Mutating a nanobody against a Nocardia serine proteinase inhibitor

Target, an SSI family serine proteinase inhibitor from Nocardia: MRRRMVSVMVVLATTVTPLGVANAAPATGKTELTITVSESGDTATDGTFTLSCNPVGGDHWAGADACKRLDTLRAGGMTGFPPVPPDAWCTHQYGGPATAHIQGTWAGRKVDAVFDRNNGCEISRWDRLVPVLPQPPQA

Starting binder, a nanobody (VHH): QVQLQESGGGLVQPGGSLRLSCAASGTFSKFGALGWYRQAPGKERELVASIGGNGRTNYAESVEGRFTISRDNVKNTLYLQMNSLKPEDTAMYYCRDIATGSWGQGTQVTVSS

Modelled complex:
């Protein structure tokens, strides 16, 4: 009597271990900032404001739009608010009297940065942060 | 972006009341601040009242206790209740989405006997 060959396909049991990648950690650090603005040209954006993100909270005038801007900058590789490099070539453009101070925690990292509009580099550094910082009126 | 349309202005006697409305064509910025500004002839536009996304309100000293700002996030409408109106309140009143910088067209309020 012929044995029926049971074709036991040896399924190569590749255990698909997912790489321990990850499940890239979500943005794991909290964002809680204090933003102080002076001479913005609008009393609604002058003063000291709080901003939290994930979830959005605080009394910052831009709310979720400020958090979105911070997320975009972080996705672009920014991890803080460094000063203009001392060897940067900057125009002598004046962007008005507005000043700002951002301090607290951004995505788990401490930040403490001051801002002005006294030359082209400082204006560009400021403008990248709008609406976290206000857009001053044109002089 | 969002278009803003004010209504409810007009002529009123001193001591009277008006309620301004500002309808948005879309959704206000989530947790963003909204405000009413005014500009009298020959003067700069000034903040009258603001309301933050957390509901906190601020008022110009000249209107404190007489004006009340409120918002309806379902209807996307901002309000200004103006009581005990004075001739000094005569101005063009503007709605603003402070988060985006957008302005309404304005509505005239005139307080005159």
């Amino acid at each position: 009597m012929r044995r029926r060959m049971v074709s036991v396909m040896v399924v190569l049991a590749t255990t698909v271990t997912p790489l321990g990648v990850a499940n890239a950690a979500p943005a794991t650090g909290k964002t809680e900032l204090t933003i102080t603005v002076s001479e913005s040209g609008d009393t609604a954006t002058d003063g000291t404001f709080t901003l939290s993100c994930n979830p959005v909270g605080g009394d910052h005038w831009a709310g979720a739009d400020a958090c979105k801007r911070l997320d975009t900058l972080r996705a672009g590789g920014m991890t803080g608010f460094p000063p203009v490099p001392p060897d940067a070539w900057c125009t002598h453009q004046y962007g008005g009297p507005a000043t700002a101070h951002i301090q607290g925690t951004w995505a788990g990292r401490k930040v403490d940065a001051v801002f002005d509009r006294n030359n082209g580099c400082e204006i560009s550094r400021w403008d990248r942060l709008v609406p976290v910082l206000p857009q001053p009126p044109q002089a | 972006q969002v278009q803003l349309q004010e209504s409810g202005g007009g002529l009123v006697q001193p001591g009277g009341s008006l309620r301004l409305s500002c309808a948005a064509s879309g959704t206000f910025s989530k947790f963003g601040a909204l405000g009413w500004y005014r500009q009298a002839p020959g003067k700069e536009r000034e903040l009258v009242a603001s309301i933050g996304g957390n509901g906190r309100t601020n008022y110009a000293e000249s209107v404190e206790g007489r004006f009340t700002i409120s918002r309806d996030n379902v209807k996307n409408t901002l309000y200004l209740q103006m009581n005990s109106l004075k001739p000094e309140d005569t101005a063009m009143y503007y709605c603003r989405d402070i988060a985006t910088g957008s302005w309404g067209q304005g509505t005239q309020v005139t307080v005159s006997s």

Residues are numbered sequentially along each chain, not by an antibody scheme. All structures and outcomes here were computed, and none was measured.

The site comprised an acidic target loop from D42 to D46, another loop from V56 to A62, and the helix beginning at G63. In the binder's CDR1, S29 hydrogen-bonded to target D65, F31 rested on target V56, and the backbones of K30 and A33 bonded to those of target A64 and W61, respectively. Framework Y37 hydrogen-bonded to target D42, and L47 touched target A44. In CDR3, R96 formed a salt bridge with target D42, while I98 and A99 made nonpolar contacts. This design served as the first lead, and each variant was built on and compared with the current lead.

Variant 1. The mutation I98W replaced a CDR3 isoleucine that lay against target A44 and W61. Under I98W, predicted binding was far worse. No reliable pose emerged, possibly because the bulky indole could not fit between those residues.

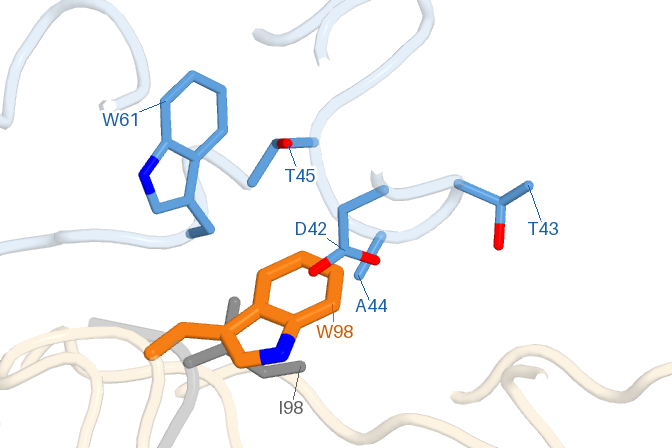
I98W laid onto the lead's pose near target A44 and W61, with the old side chain gray, the new one orange and target residues blue. These views use one predicted model apiece and draw its polar contacts as dashes; the text follows the consensus of the predictions, so the two can differ.

Variant 2. I98F put a smaller aromatic ring in place of the same isoleucine, beside target A44 and W61. Predicted binding deteriorated sharply against the current lead. The complex again could not be placed with confidence, suggesting that even a single rigid ring was too much here.

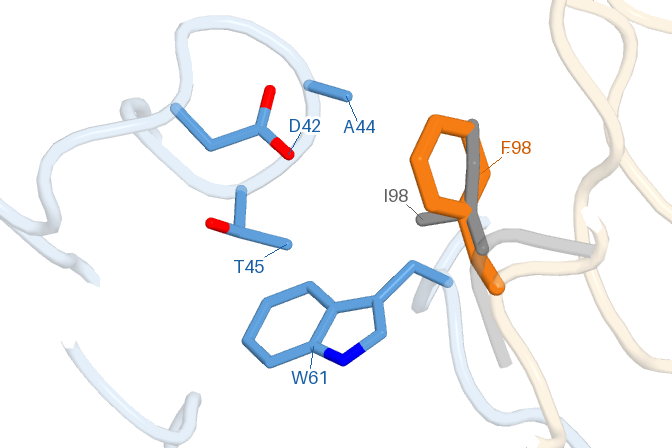
I98F laid onto the lead's pose near target A44 and W61.

Variant 3. F31Y added a hydroxyl to the CDR1 ring that rested on target V56. Were the binder to take on F31Y, the expected result would be a loss of binding. Tyrosine touched target V56 and G63, but the hydrogen bonds from binder S29 to target D65 and from binder K30 to target A64 disappeared. The altered side chain may have shifted CDR1.

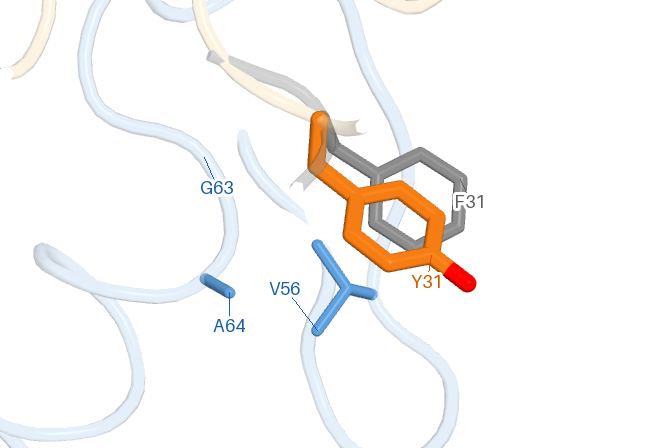
F31Y with target V56, G63 and A64.

Variant 4. A99F enlarged a CDR3 alanine that contacted target A62. With this mutation, modelled binding was much worse. No dependable pose was found, and a plausible explanation was that a spot suited to a methyl group had no room for a ring.

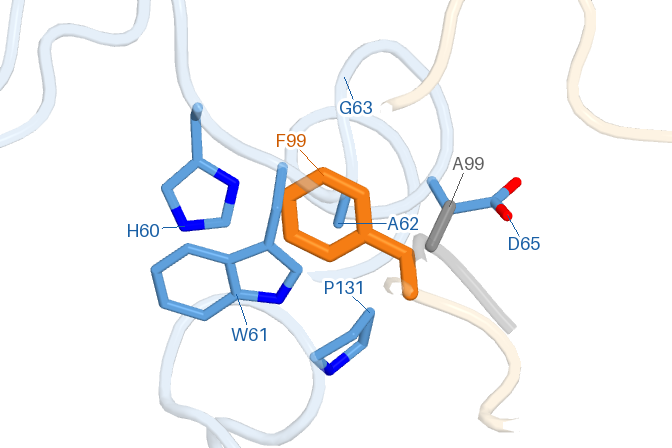
A99F laid onto the lead's pose near target W61, A62 and G63.

Variant 5. A33L lengthened the CDR1 residue that lay against target W61 and bonded to its backbone. Computed binding fell below that of the current lead. Leucine kept those contacts and reached target A44, yet binder S29 and K30 lost their hydrogen bonds. The added bulk probably displaced the loop, costing more than the new contact repaid.

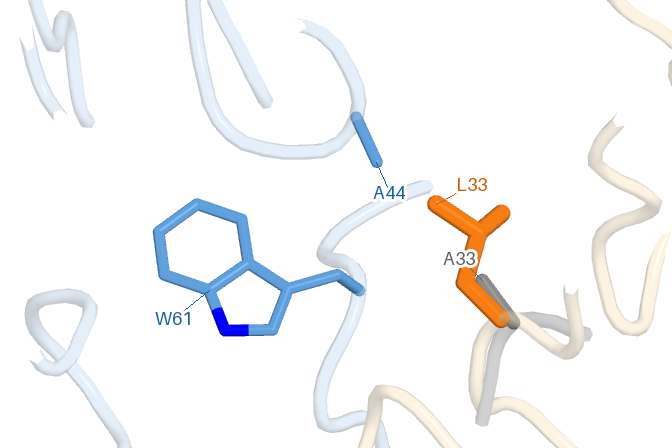
A33L with target A44 and W61.

Variant 6. R56G removed a binder CDR2 arginine that only grazed target D59. Adopting it would be expected to leave binding about the same. Glycine made no lasting contact, so the arginine had apparently contributed little. The starting design remained the lead.

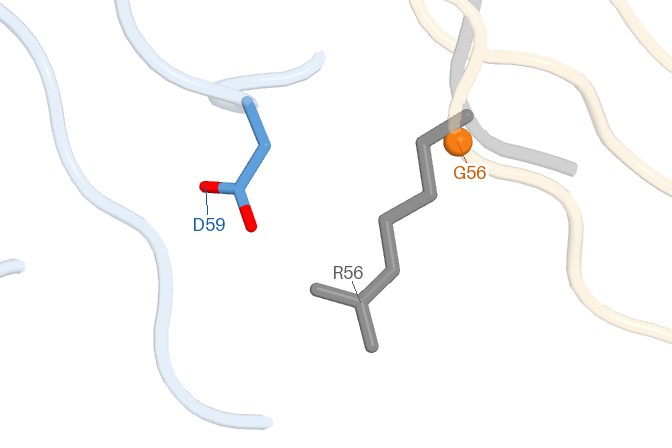
Binder R56G with target D59.

Variant 7. F31I exchanged the CDR1 ring on target V56 for a branched aliphatic side chain. Under F31I, predicted binding was worse. Like tyrosine, isoleucine touched target V56 and G63 while binder S29 and K30 lost their hydrogen bonds. Phenylalanine's particular shape, more than hydrophobicity alone, seemed to seat the loop.

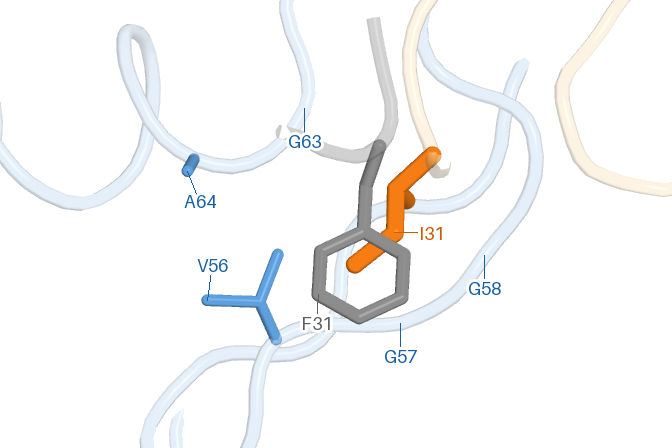
F31I with target V56, G63 and A64.

Variant 8. I98V trimmed one carbon from the CDR3 side chain touching target A44 and W61. Modelled binding declined relative to the current lead. Valine still touched both residues, so the contacts did not explain the loss, although looser packing was possible.

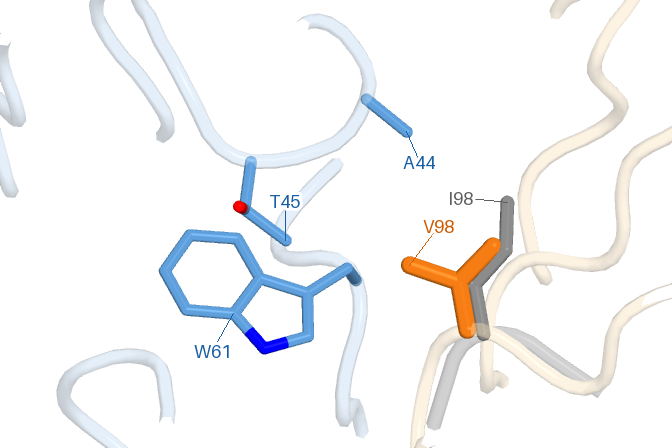
I98V with target A44, T45 and W61.

Variant 9. G52R placed an arginine at a CDR2 position that had no stable contact with the target. Were the binder to take on G52R, the predicted result would be an improvement in binding. Arginine formed a salt bridge with target D59 and lay against both that residue and F49, in a neighboring target strand. Its long, positively charged side chain probably supplied packing and charge complementarity together. This variant became the current lead.

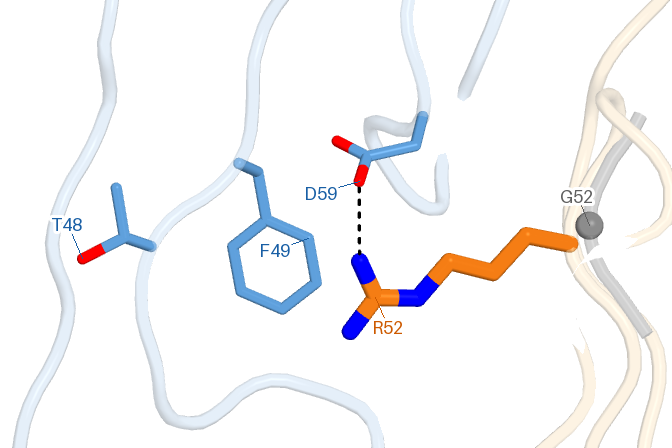
G52R with target T48, F49 and D59.

Variant 10. N54Y replaced a CDR2 asparagine that rested against target D59. Under N54Y, computed binding was worse. Tyrosine merely brushed target G58. Binder R52 gained a hydrogen bond to the backbone of target D59, but binder L47 lost a contact with target T43. The compact, polar asparagine seemed a better neighbor for the aspartate.

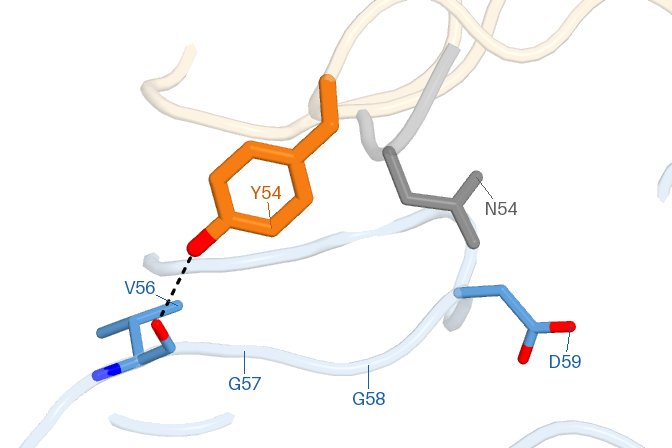
N54Y with target G58 and D59.

Variant 11. K30R swapped one basic residue for another at the CDR1 position bonded to the backbone of target A64. Predicted binding held steady against the current lead. The bond persisted, though binder L47 lost touch with target T43. Because the bond joined main-chain atoms, the choice of side chain probably mattered little.

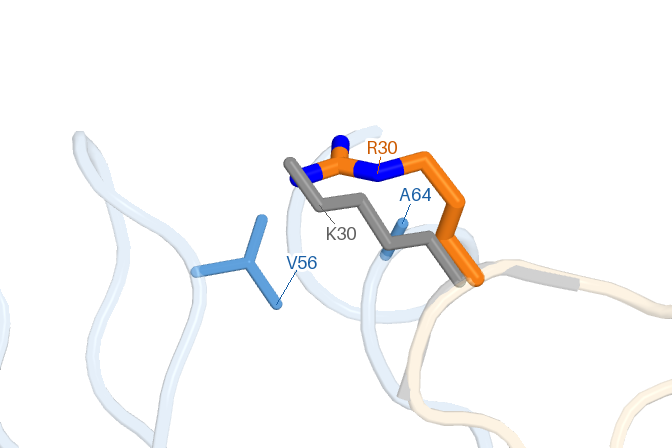
K30R with target V56 and A64.

Variant 12. R56N replaced the binder's CDR2 arginine, which in the current lead formed a salt bridge with target D59. Making this mutation would bring no appreciable change in predicted binding. Asparagine had no persistent contact with the target. The lost bridge was apparently dispensable, perhaps because binder R52 already paired with the same aspartate.

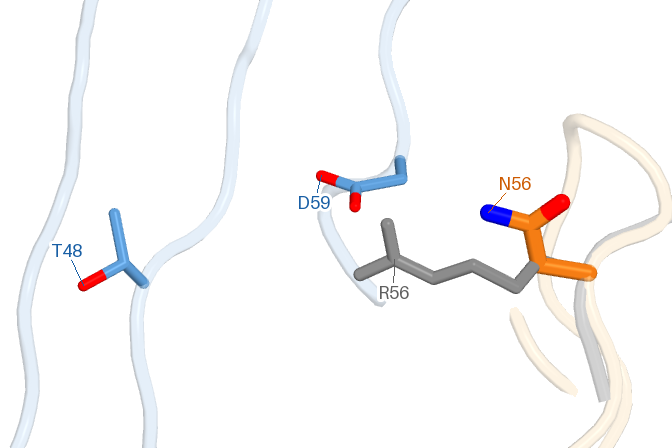
Binder R56N with target T48 and D59.

Variant 13. A33E introduced a negative charge at the CDR1 alanine that touched target W61 and bonded to its backbone. With A33E, modelled binding was far worse, and no credible pose remained. Glutamate probably shared leucine's problem of bulk, and added the cost of burying a carboxylate against an already acidic site.

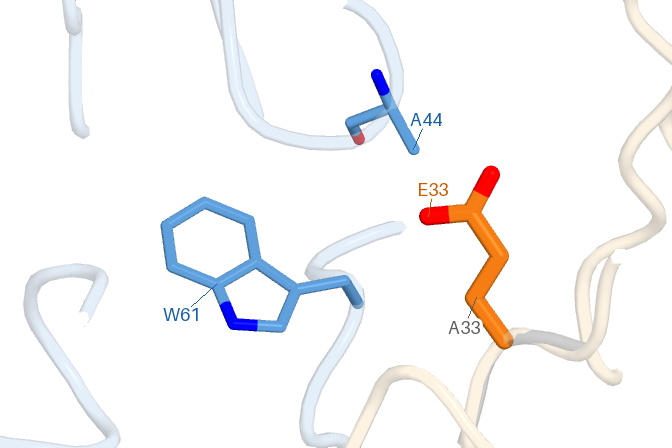
A33E laid onto the lead's pose near target A44 and W61.

Variant 14. G53P replaced a CDR2 glycine that had no consistent target contact. Predicted binding improved greatly over the current lead. Proline nestled against target D59 and H60. Binder F31 gained a backbone hydrogen bond with target G63, while binder K30 lost its bond with target A64. The ring probably added contact surface and stiffened the loop beside binder R52. This variant became the current lead, carrying G52R+G53P.

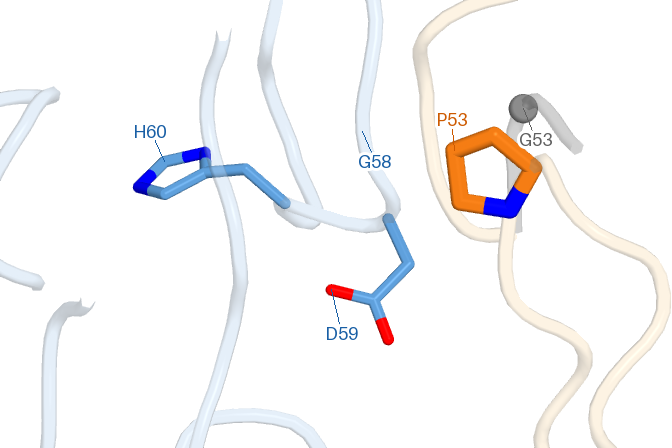
G53P with target G58, D59 and H60.

Variant 15. I98L moved the branch point of the CDR3 isoleucine, which now rested only on target W61. Were the binder to take on I98L, binding would be expected to stay about level. Leucine only skimmed target A44, T45, W61 and A62. Binder S50 gained contact with target A44, and binder A99 a backbone hydrogen bond with target W61, which may have offset the lighter packing. The lead kept isoleucine.

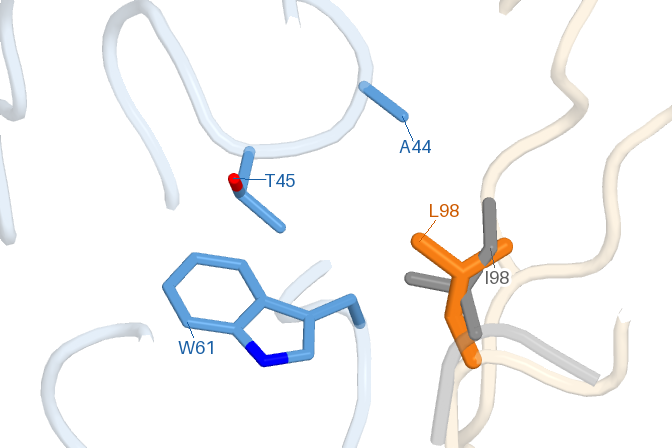
I98L with target A44, T45 and W61.

Variant 16. R96K replaced the CDR3 arginine that formed a salt bridge with target D42. Under R96K, predicted binding was essentially unaffected. Lysine preserved the bridge, suggesting that positive charge mattered more than which side chain carried it.

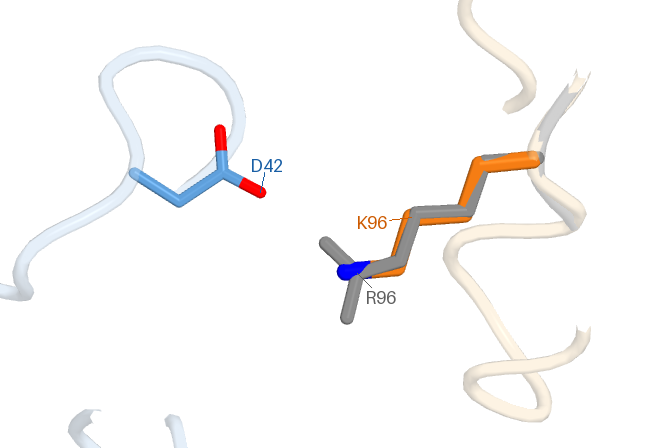
R96K with target D42.

Variant 17. I98V was tried again, this time on the G52R+G53P lead, where the isoleucine contacted target W61. Computed binding stayed close to that of the current lead. Valine touched target A44 and W61, just as in variant 8, where it had been unfavorable. The added CDR2 contacts may have made the interface less sensitive to this small trim.

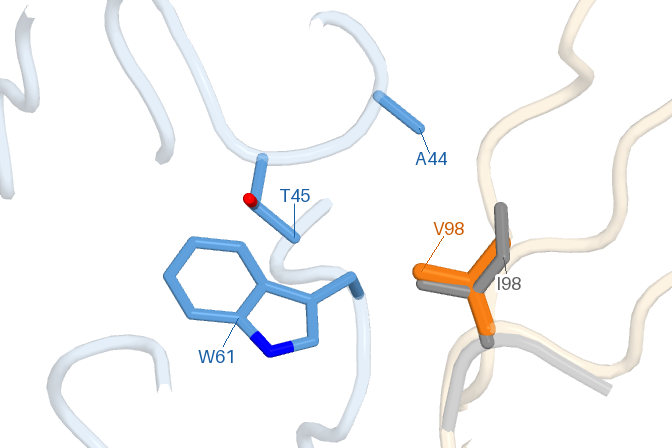
I98V on the G52R+G53P lead, with target A44, T45 and W61.

The best design overall was variant 14, G52R+G53P. It had a confidently modelled interface and was predicted to bind far better than the starting design.

Final sequence: QVQLQESGGGLVQPGGSLRLSCAASGTFSKFGALGWYRQAPGKERELVASIRPNGRTNYAESVEGRFTISRDNVKNTLYLQMNSLKPEDTAMYYCRDIATGSWGQGTQVTVSS

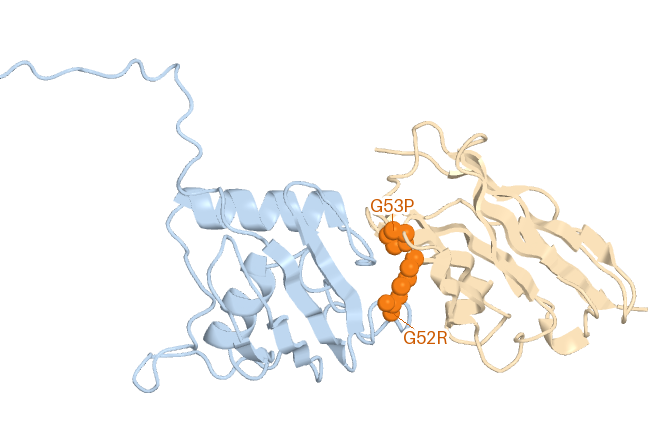
The final complex, with the target pale blue, the binder pale orange and the side chains of G52R+G53P as orange spheres.

For this target, the predictions favored a CDR2 that engaged the D59 loop closely. Binder R52 supplied a long cationic side chain that paired with target D59, lay on target F49 and, in the final model, hydrogen-bonded to the backbone of target T48. Binder P53 set a compact, rigid ring against target D59 and H60, and a small polar N54 was preferred to tyrosine. Binder position 56 appeared dispensable.

In CDR1, the predictions favored phenylalanine at 31 against target V56 and G57, and alanine at 33 against target W61, each also making a backbone hydrogen bond. Target D42 was met by binder Y37 and a positive charge at 96, either arginine or lysine, while binder L47 covered target T43 and A44. The framework residues were not varied. Position 98 suited a medium aliphatic side chain, with leucine and valine matching isoleucine once CDR2 had been improved, and position 99 suited alanine. The predictions argued against aromatic rings at 98 or 99, bulk or negative charge at 33, and tyrosine or isoleucine at 31.